Researcher: The target is the periplasmic protein YqjC from Enterobacterales.

Target sequence: MTFKKTVLLAVTVASLGMMSAAANAAAVTCASKQQSIEEQIQYAQQHNNTHRVAGLQKALSEVKSNCTEAGLRADLQKDVKEKQQKVAERQQELSEAQQTGKTDKISKKEKKLVEAQDELKEAQQALGQ

Starting minibinder: SPEARQEILYALQDLIYEMPFSFVQQDMFERRLRRVAGASDEEFRDAVRRFIRRMLRFMERHDMDDEEIADALRRILAAL

This is the structural model for those sequences.
């Protein structure tokens, strides 16, 4: 029930903000996540966006209750390892496609490799690398 | 329009927090939304379409039978 109301109301509400604060590529920690949500609440309150305030307050409570720095860092390290493995898989697939000489296969595998490399870069940034 | 883009971004971010995502998944989706800031209108629309399709697939895979949320996402997708 809450999801339906939040999604519908948020689509109809116009507001400015948060994109500039969210452009930073800093490592993610429970503290930085809490701080980001708190800043978003303050901005939404200043602009009377009560629908966003309610959702952000719930998200803040989830972080305070459920996020631990050790748990989050372990999960981020696991994600980096998984993305490294995916890049290696895509590199092998591209090498195999190159041996066929078929340009459509090569192009498809190149795109898949770029996607995996971007995902690895995202995971490394979240971990702080 | 810039105002419509901002409404869509806020709606999708709010949805990220309402979904049962891990904190790693939340960060992943939030970073993806941020990357389209400053993108061309077509790049923005394409990125949002991909985001919504991933969310709908996630809901299907996890048996999230919330038809009203799925319908709201489909309406956003159709308006792009």
């Amino acid at each position: 029930m809450t999801f339906k109301k939040t999604v519908l109301l948020a689509v109809t509400v116009a507001s400015l903000g948060m994109m500039s604060a969210a452009a930073n590529a800093a490592a993610v920690t429970c503290a930085s996540k809490q701080q980001s949500i708190e800043e978003q609440i303050q901005y939404a309150q200043q602009h009377n966006n009560t629908h966003r305030v309610a959702g952000l307050q719930k998200a803040l409570s989830e972080v305070k209750s459920n996020c631990t720095e050790a748990g989050l860092r372990a999960d981020l390290q696991k994600d980096v390892k998984e993305k490294q493995q995916k890049v290696a898989e895509r590199q092998q697939e591209l090498s195999e496609a190159q041996q066929t000489g078929k340009t459509d296969k090569i192009s498809k595998k190149e795109k898949k490799l770029v996607e995996a490399q971007d995902e690895l870069k995202e995971a490394q940034q979240a971990l702080g690398q | 329009s810039p105002e419509a883009r901002q409404e869509i971004l806020y709606a999708l971010q709010d949805l990220i927090y309402e979904m049962p995502f891990s904190f790693v998944q939340q960060d992943m989706f939030e970073r993806r939304l941020r990357r389209v800031a400053g993108a061309s209108d077509e790049e923005f629309r394409d990125a949002v379409r991909r985001f919504i399709r991933r969310m709908l697939r996630f809901m299907e895979r996890h048996d999230m039978d919330d038809e009203e949320i799925a319908d709201a996402l489909r309406r956003i997708l159709a308006a792009l």

Every structure and outcome here is a computed prediction, not a measurement.

The first trial is Q13→K in the binder's first helix, where Q13 hydrogen-bonds to the target's Q40 and R52. Is the variant a stronger binder than the starting design, or a weaker one?

Modeller: A far weaker one, by prediction, with no reliable bound structure. Lysine cannot accept a hydrogen bond as glutamine does, and its positive charge probably clashes with that of the target's R52.

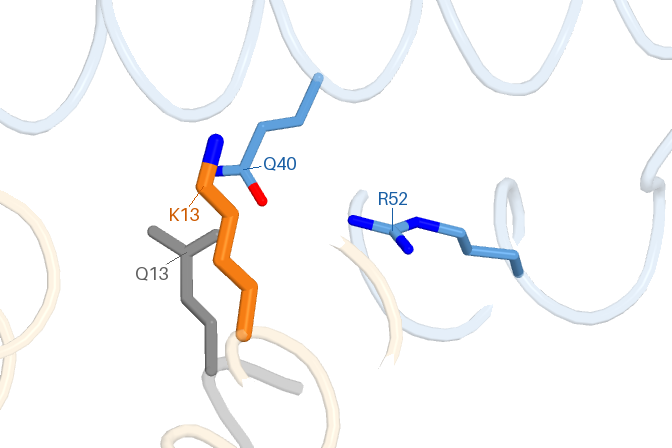
Q13→K beside the target's Q40 and R52, with the old side chain gray, the new one orange and target residues blue. Dashes in these pictures mark polar contacts in a single prediction; some don't hold up in repeat predictions, and the text doesn't count them.

Researcher: Y17 rests on the target's L56 and A59, F23 on its K33, V63, N66 and C67, and R32 forms salt bridges with its E119 and E122. How would Y17→H, F23→G and R32→F fare?

Modeller: Likely far worse, and the binder's placement becomes uncertain. Nonpolar surface and a complementary charge disappear together, so no single edit can be blamed.

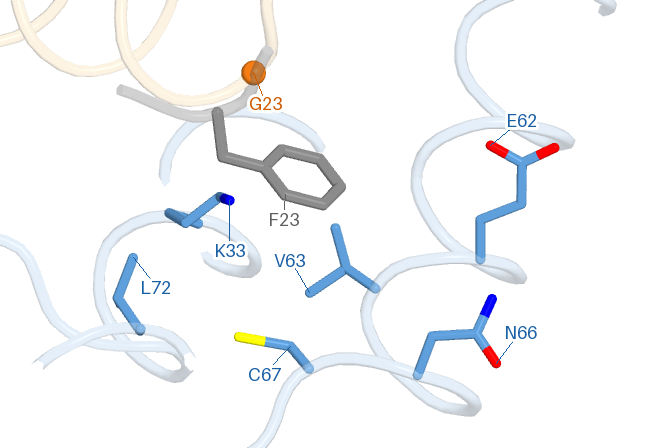
F23→G near the target's K33, V63, N66 and C67.

Researcher: In the second helix, V24 lies against the target's D75, L76 and D79, and Q26 hydrogen-bonds to its K33. Should F23→N, V24→T and Q26→D go into affinity maturation?

Modeller: No; they are predicted to undermine binding badly, leaving no trustworthy complex. Making two neighbouring nonpolar residues polar may cost more than an aspartate near the target's K33 could repay.

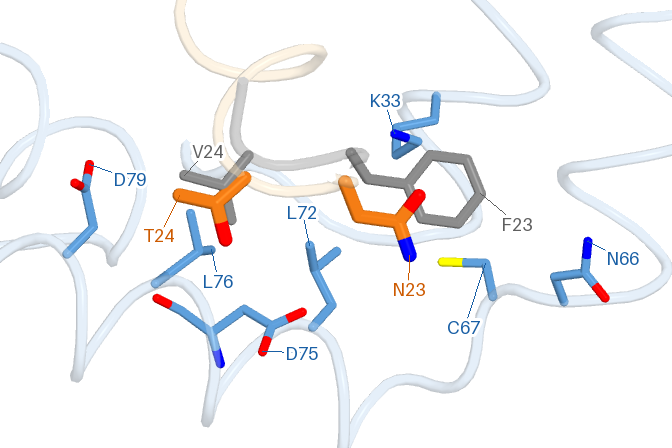
F23→N and V24→T near the target's K33, C67, D75, L76 and D79.

Researcher: D14 pairs with the target's R52, and D27 leans on its V28. Do D14→Q, F23→M and D27→W make a weaker binder?

Modeller: Yes, much weaker in the prediction, which finds no convincing way to dock it. The lost charge, the lost ring and the added bulk could each contribute.

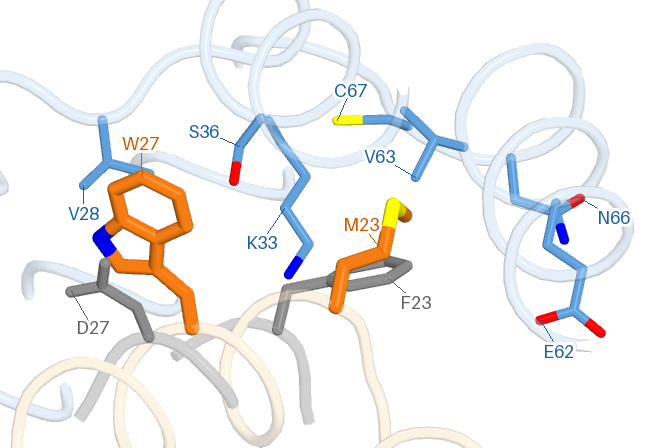
F23→M and D27→W near the target's V28, K33, V63 and C67.

Researcher: Does F23→A alone, trimming the side chain that meets the target's K33, V63, N66 and C67, favour or disfavour binding?

Modeller: It strongly disfavours predicted binding, and no dependable complex emerges. A methyl group cannot cover what the ring covered, so position 23 looks like an anchor. Losing it might suffice to explain the earlier combinations that changed it.

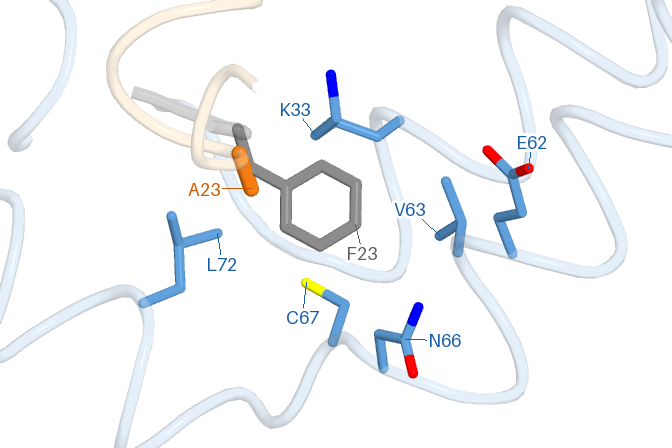
F23→A near the target's K33, V63, N66 and C67.

Researcher: Y17→D and R32→Q replace the residues on the target's L56 and A59 and its E119 and E122, while R34→Y replaces one with no steady partner. Stronger or weaker?

Modeller: Far weaker, as modelled, with the docking unresolved. Aspartate plausibly suits a nonpolar patch poorly, and glutamine cannot form salt bridges, but the effects are not separated.

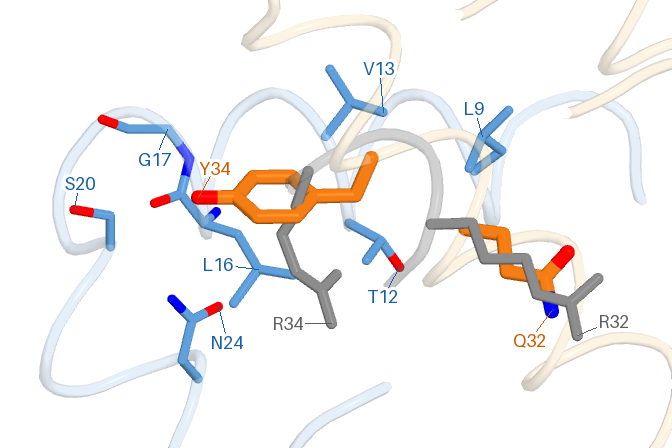
R34→Y and R32→Q, with the target's L16, S20 and N24 among the residues drawn.

Researcher: E7 touches the target's A14. R31 hydrogen-bonds to the backbone of its A26 and touches its A126, and R35 pairs with its E122. How would E7→T, R31→M and R35→W fare?

Modeller: Likely far worse; the prediction settles on no clear arrangement. Removing these arginines probably strips useful positive charge from beside the target's acidic C-terminal stretch.

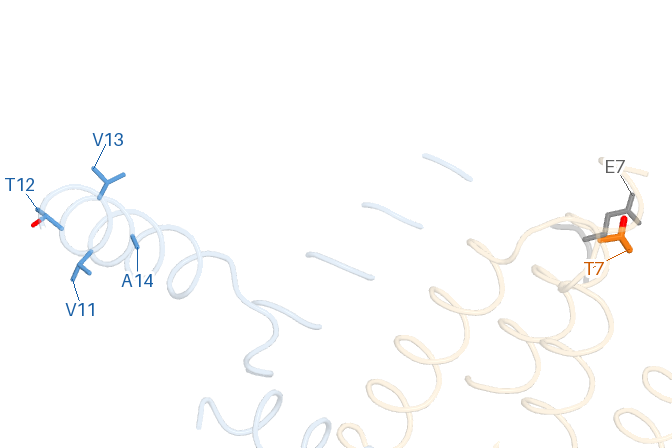
E7→T near the target's V11, T12, V13 and A14.

Researcher: Should F23→Y, adding a hydroxyl to the ring against the target's K33, V63, N66 and C67, go forward?

Modeller: Yes; it seems to boost predicted binding, and this becomes the best design so far. Y23 still lies against the target's K33 and C67 and now hydrogen-bonds to the backbone of its E62. The binder shifts, with Y17 gaining a hydrogen bond to the target's Q40 and Q13 losing its bonds to Q40 and R52. Tyrosine apparently keeps the ring's packing while adding a polar attachment.

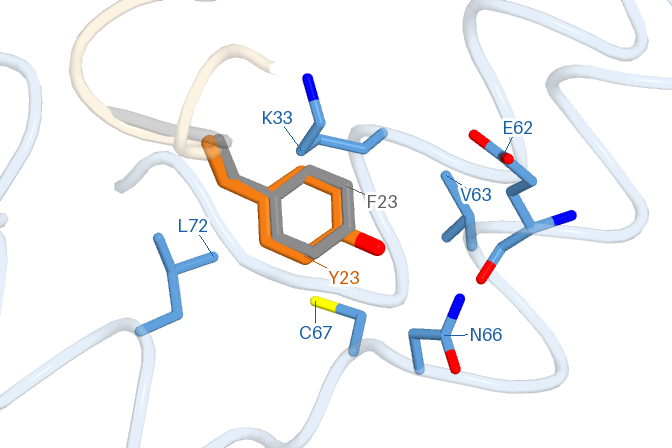
F23→Y near the target's K33, E62, V63 and C67.

Researcher: Now R31 pairs with the target's E122, R32 only grazes its E119, and A37 has no steady contact. Do R31→H, R32→K and A37→F weaken binding?

Modeller: Yes, it is predicted to be weaker. K32 forms a salt bridge with the target's E119 and Q13 regains its bond to R52, but H31 only brushes the target's N24 and E122, and F37 finds no partner. The shorter, mostly neutral histidine may be the main cost.

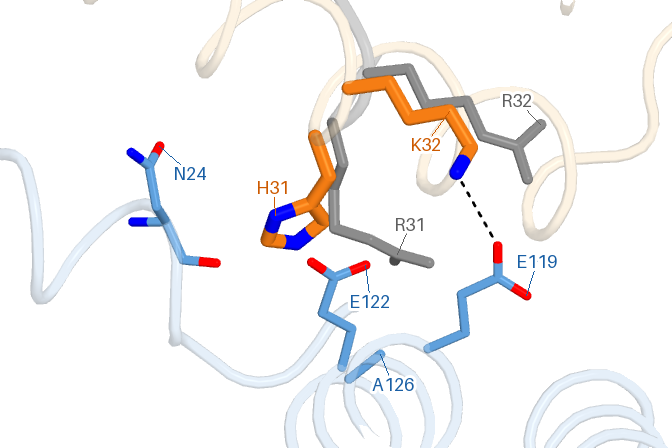
R31→H and R32→K near the target's N24, E119, E122 and A126.

Researcher: R35 forms a salt bridge with the target's E122. Does R35→K favour or disfavour binding?

Modeller: Neither, by prediction, so it is not kept. K35 makes the same bridge, and Q13 picks up a hydrogen bond to the target's Q40. Either positive side chain seems to serve.

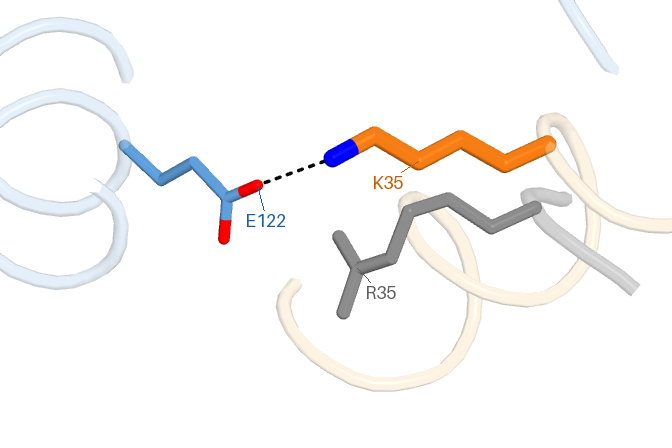
R35→K beside the target's E122.

Researcher: V24 sits on the target's D75, L76 and D79, Q26 bonds to its K33, and R35 to its E122. With V24→F, Q26→R and R35→E, is the binder stronger or weaker than the best design so far?

Modeller: Much weaker in the prediction, with no credible bound position. R26 and E35 would each face a like charge, and phenylalanine may not fit where valine did.

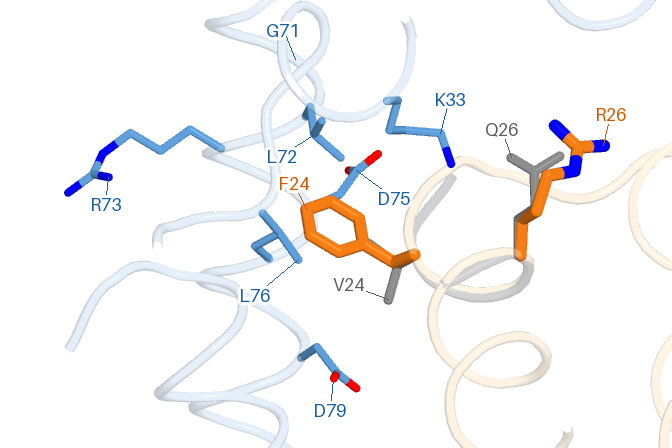
V24→F and Q26→R, laid onto the earlier design's pose, near the target's K33, D75, L76 and D79.

Researcher: Y10 rests on the target's R52, Y23 meets its K33, C67 and E62 backbone, and D27 skims its V28 and A126. How would Y10→H, Y23→L and D27→A fare?

Modeller: Likely worse. The binder shifts, H10 lies against the target's M19 and R52, and A27 against its V28. L23 keeps only the target's C67. Some contacts form elsewhere, but they probably fail to replace the tyrosine's ring and hydroxyl.

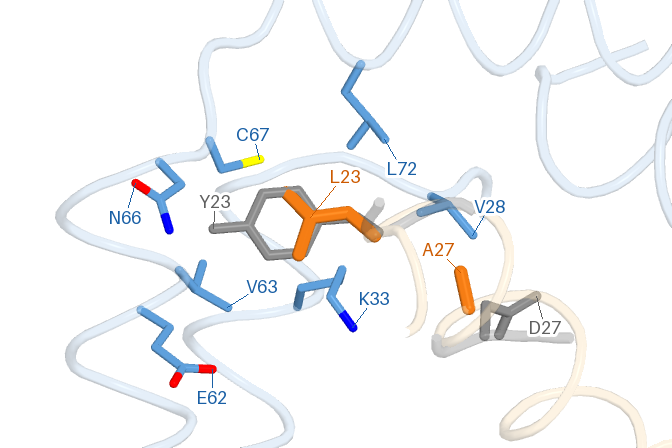
Y23→L and D27→A near the target's V28, K33, E62 and C67.

Researcher: Q13 lightly touches the target's Q40 and R52, E30 pairs with its K33, and A37 has no lasting contact. Should Q13→A, E30→Q and A37→W go forward?

Modeller: No; predicted binding falls sharply and the binder has no well-defined position. Neutralising E30 removes a salt bridge, though the other edits could matter too.

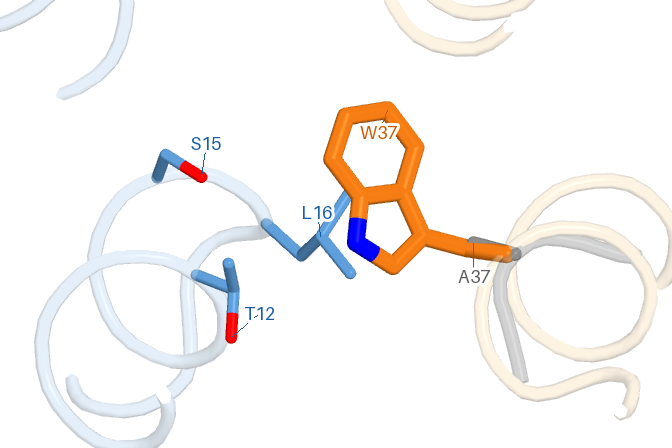
A37→W, laid onto the earlier design's pose, near the target's T12, S15 and L16.

Researcher: Y23 and E30 both engage the target's K33, and D27 sits near its V28. Do Y23→H, D27→P and E30→H make a weaker binder?

Modeller: Yes, far weaker by prediction, with no reliable docking. Proline may distort the second helix, while the histidines give up the larger ring and the negative charge beside the target's K33.

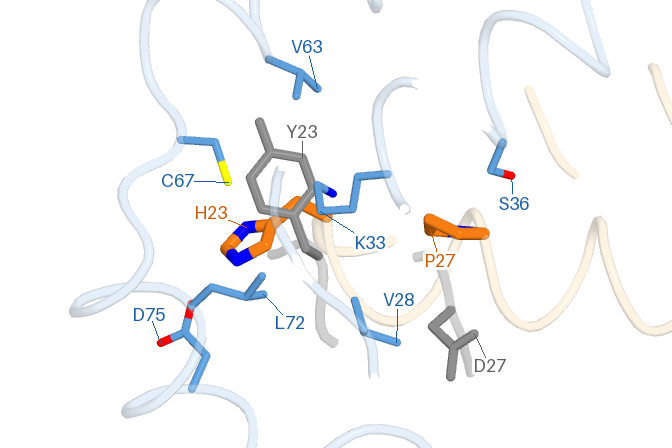
Y23→H and D27→P near the target's V28, K33, V63 and C67.

Researcher: Q6 now has no steady contact, Q13 grazes the target's Q40 and R52, and R35 pairs with its E122. Do Q6→L, Q13→N and R35→K favour or disfavour binding?

Modeller: They favour predicted binding, and all carry forward into the best design so far. L6 brushes the target's S15, N13 hydrogen-bonds to its R52, and K35 keeps the bridge. The binder shifts, letting R31 bond to the backbone of the target's N24 and A26. Since R35→K alone was neutral, the gain probably involves the other edits, perhaps through a better-placed amide at 13.

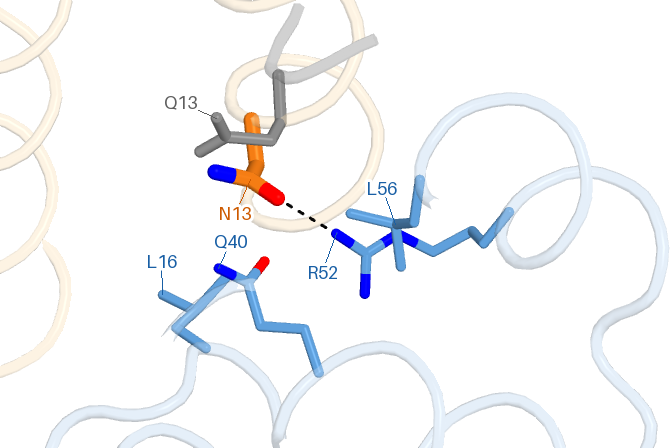
Q13→N near the target's L16, Q40, R52 and L56.

Researcher: R34 now touches the target's A23 and N24, hydrogen-bonding to the latter. Is R34→W stronger or weaker?

Modeller: Neither; it is predicted to bind equivalently and is not adopted. W34 lies against the target's M19 and N24, and R31 gains a bond to the backbone of its A23. These may offset the lost hydrogen bond.

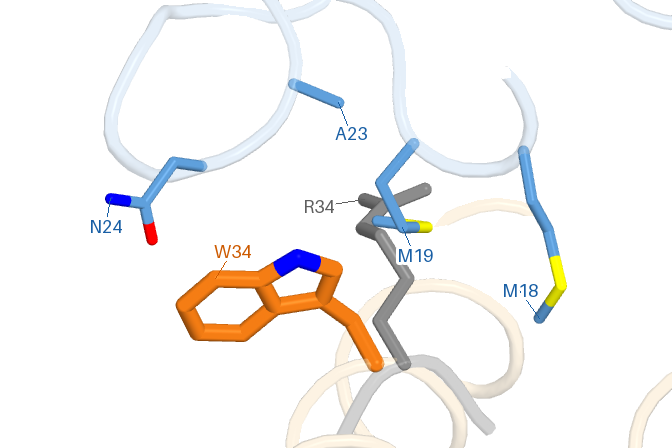
R34→W near the target's M18, M19, A23 and N24.

Researcher: Y10 rests on the target's R52, while A39 in a loop and R75 in the fourth helix have no steady contacts. How would Y10→W, A39→H and R75→Q fare?

Modeller: Likely better, and all join the best design so far. W10 lies against the target's Y43, H47 and R52 and hydrogen-bonds to the backbone of its S15. L33 also comes to rest on the target's L16. H39 and Q75 find no partners, so the broad indole with its NH donor is the likeliest cause, though it is not tested alone.

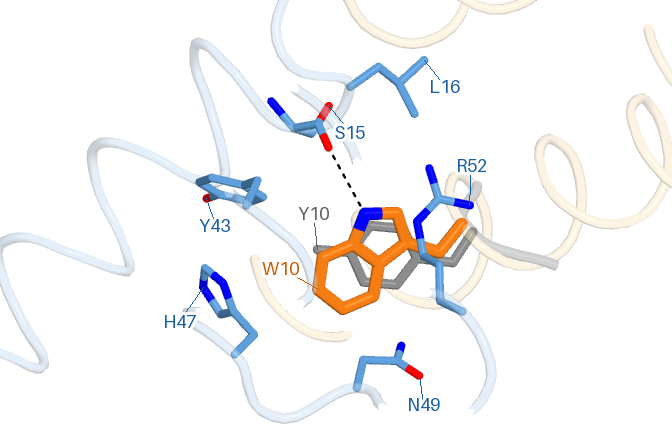
Y10→W near the target's S15, Y43, H47 and R52.

Researcher: Should L33→W, enlarging that residue on the target's L16, go forward?

Modeller: No; it is predicted to undermine binding severely. W33 scarcely reaches the target's L16, and R31 loses its bond to the backbone of the target's N24. The ring may fit poorly, but these small changes do not fully explain so large a drop.

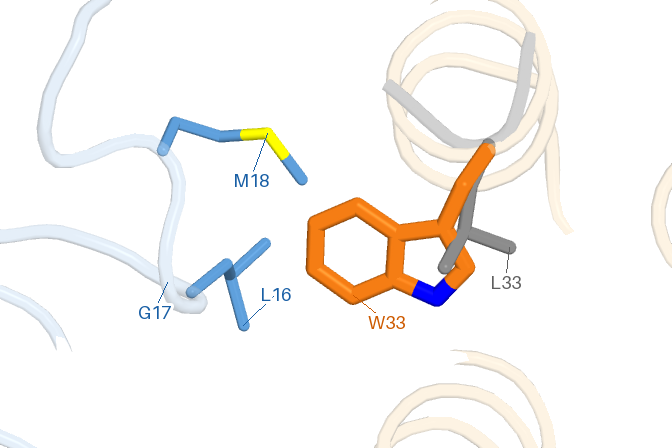
L33→W near the target's L16, G17 and M18.

Researcher: D27 leans on the target's V28. Does D27→F make a weaker binder?

Modeller: Yes, far weaker as modelled. F27 touches the target's V28 and A126, and L9 reaches its L16, but Y23, R31 and R32 lose their packing on the target's K33, A126 and E122, respectively. The added bulk seems to disturb its neighbours.

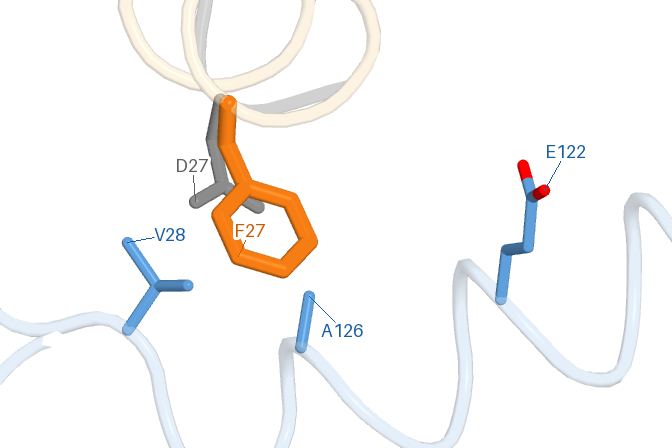
D27→F near the target's V28, E122 and A126.

Researcher: Which design is best overall, and what does this target want?

Modeller: The best carries Q6→L, Y10→W, Q13→N, F23→Y, R35→K, A39→H and R75→Q. It is predicted to bind far better than the start, with a confidently modelled interface.

Final sequence: SPEARLEILWALNDLIYEMPFSYVQQDMFERRLRKVAGHSDEEFRDAVRRFIRRMLRFMERHDMDDEEIADALRQILAAL

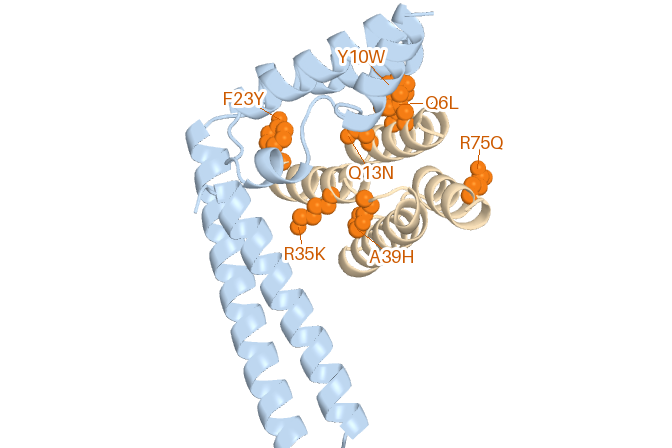
The whole final complex, with the target pale blue, the binder pale orange and side chains that differ from the start as orange spheres.

Modeller: The predictions favour an aromatic anchor at binder position 23, preferably tyrosine, covering the target's K33, V63 and C67 and bonding to its E62. Around the target's R52, they favour tryptophan at 10, a neutral amide at 13 and aspartate at 14. Y17 covers the target's I37, L56 and A59, and V24 meets its L76.

They also favour matched charges, with Q26 and E30 facing the target's K33, and R32, K35 and R54 facing its E119 and E122, where arginine serves equally at 35. R31 holds the backbone of the target's N24. Many of these preferences rest on contacts and combined edits. The clearest things to avoid, each tested alone, are lysine at 13, alanine at 23, phenylalanine at 27 and tryptophan at 33.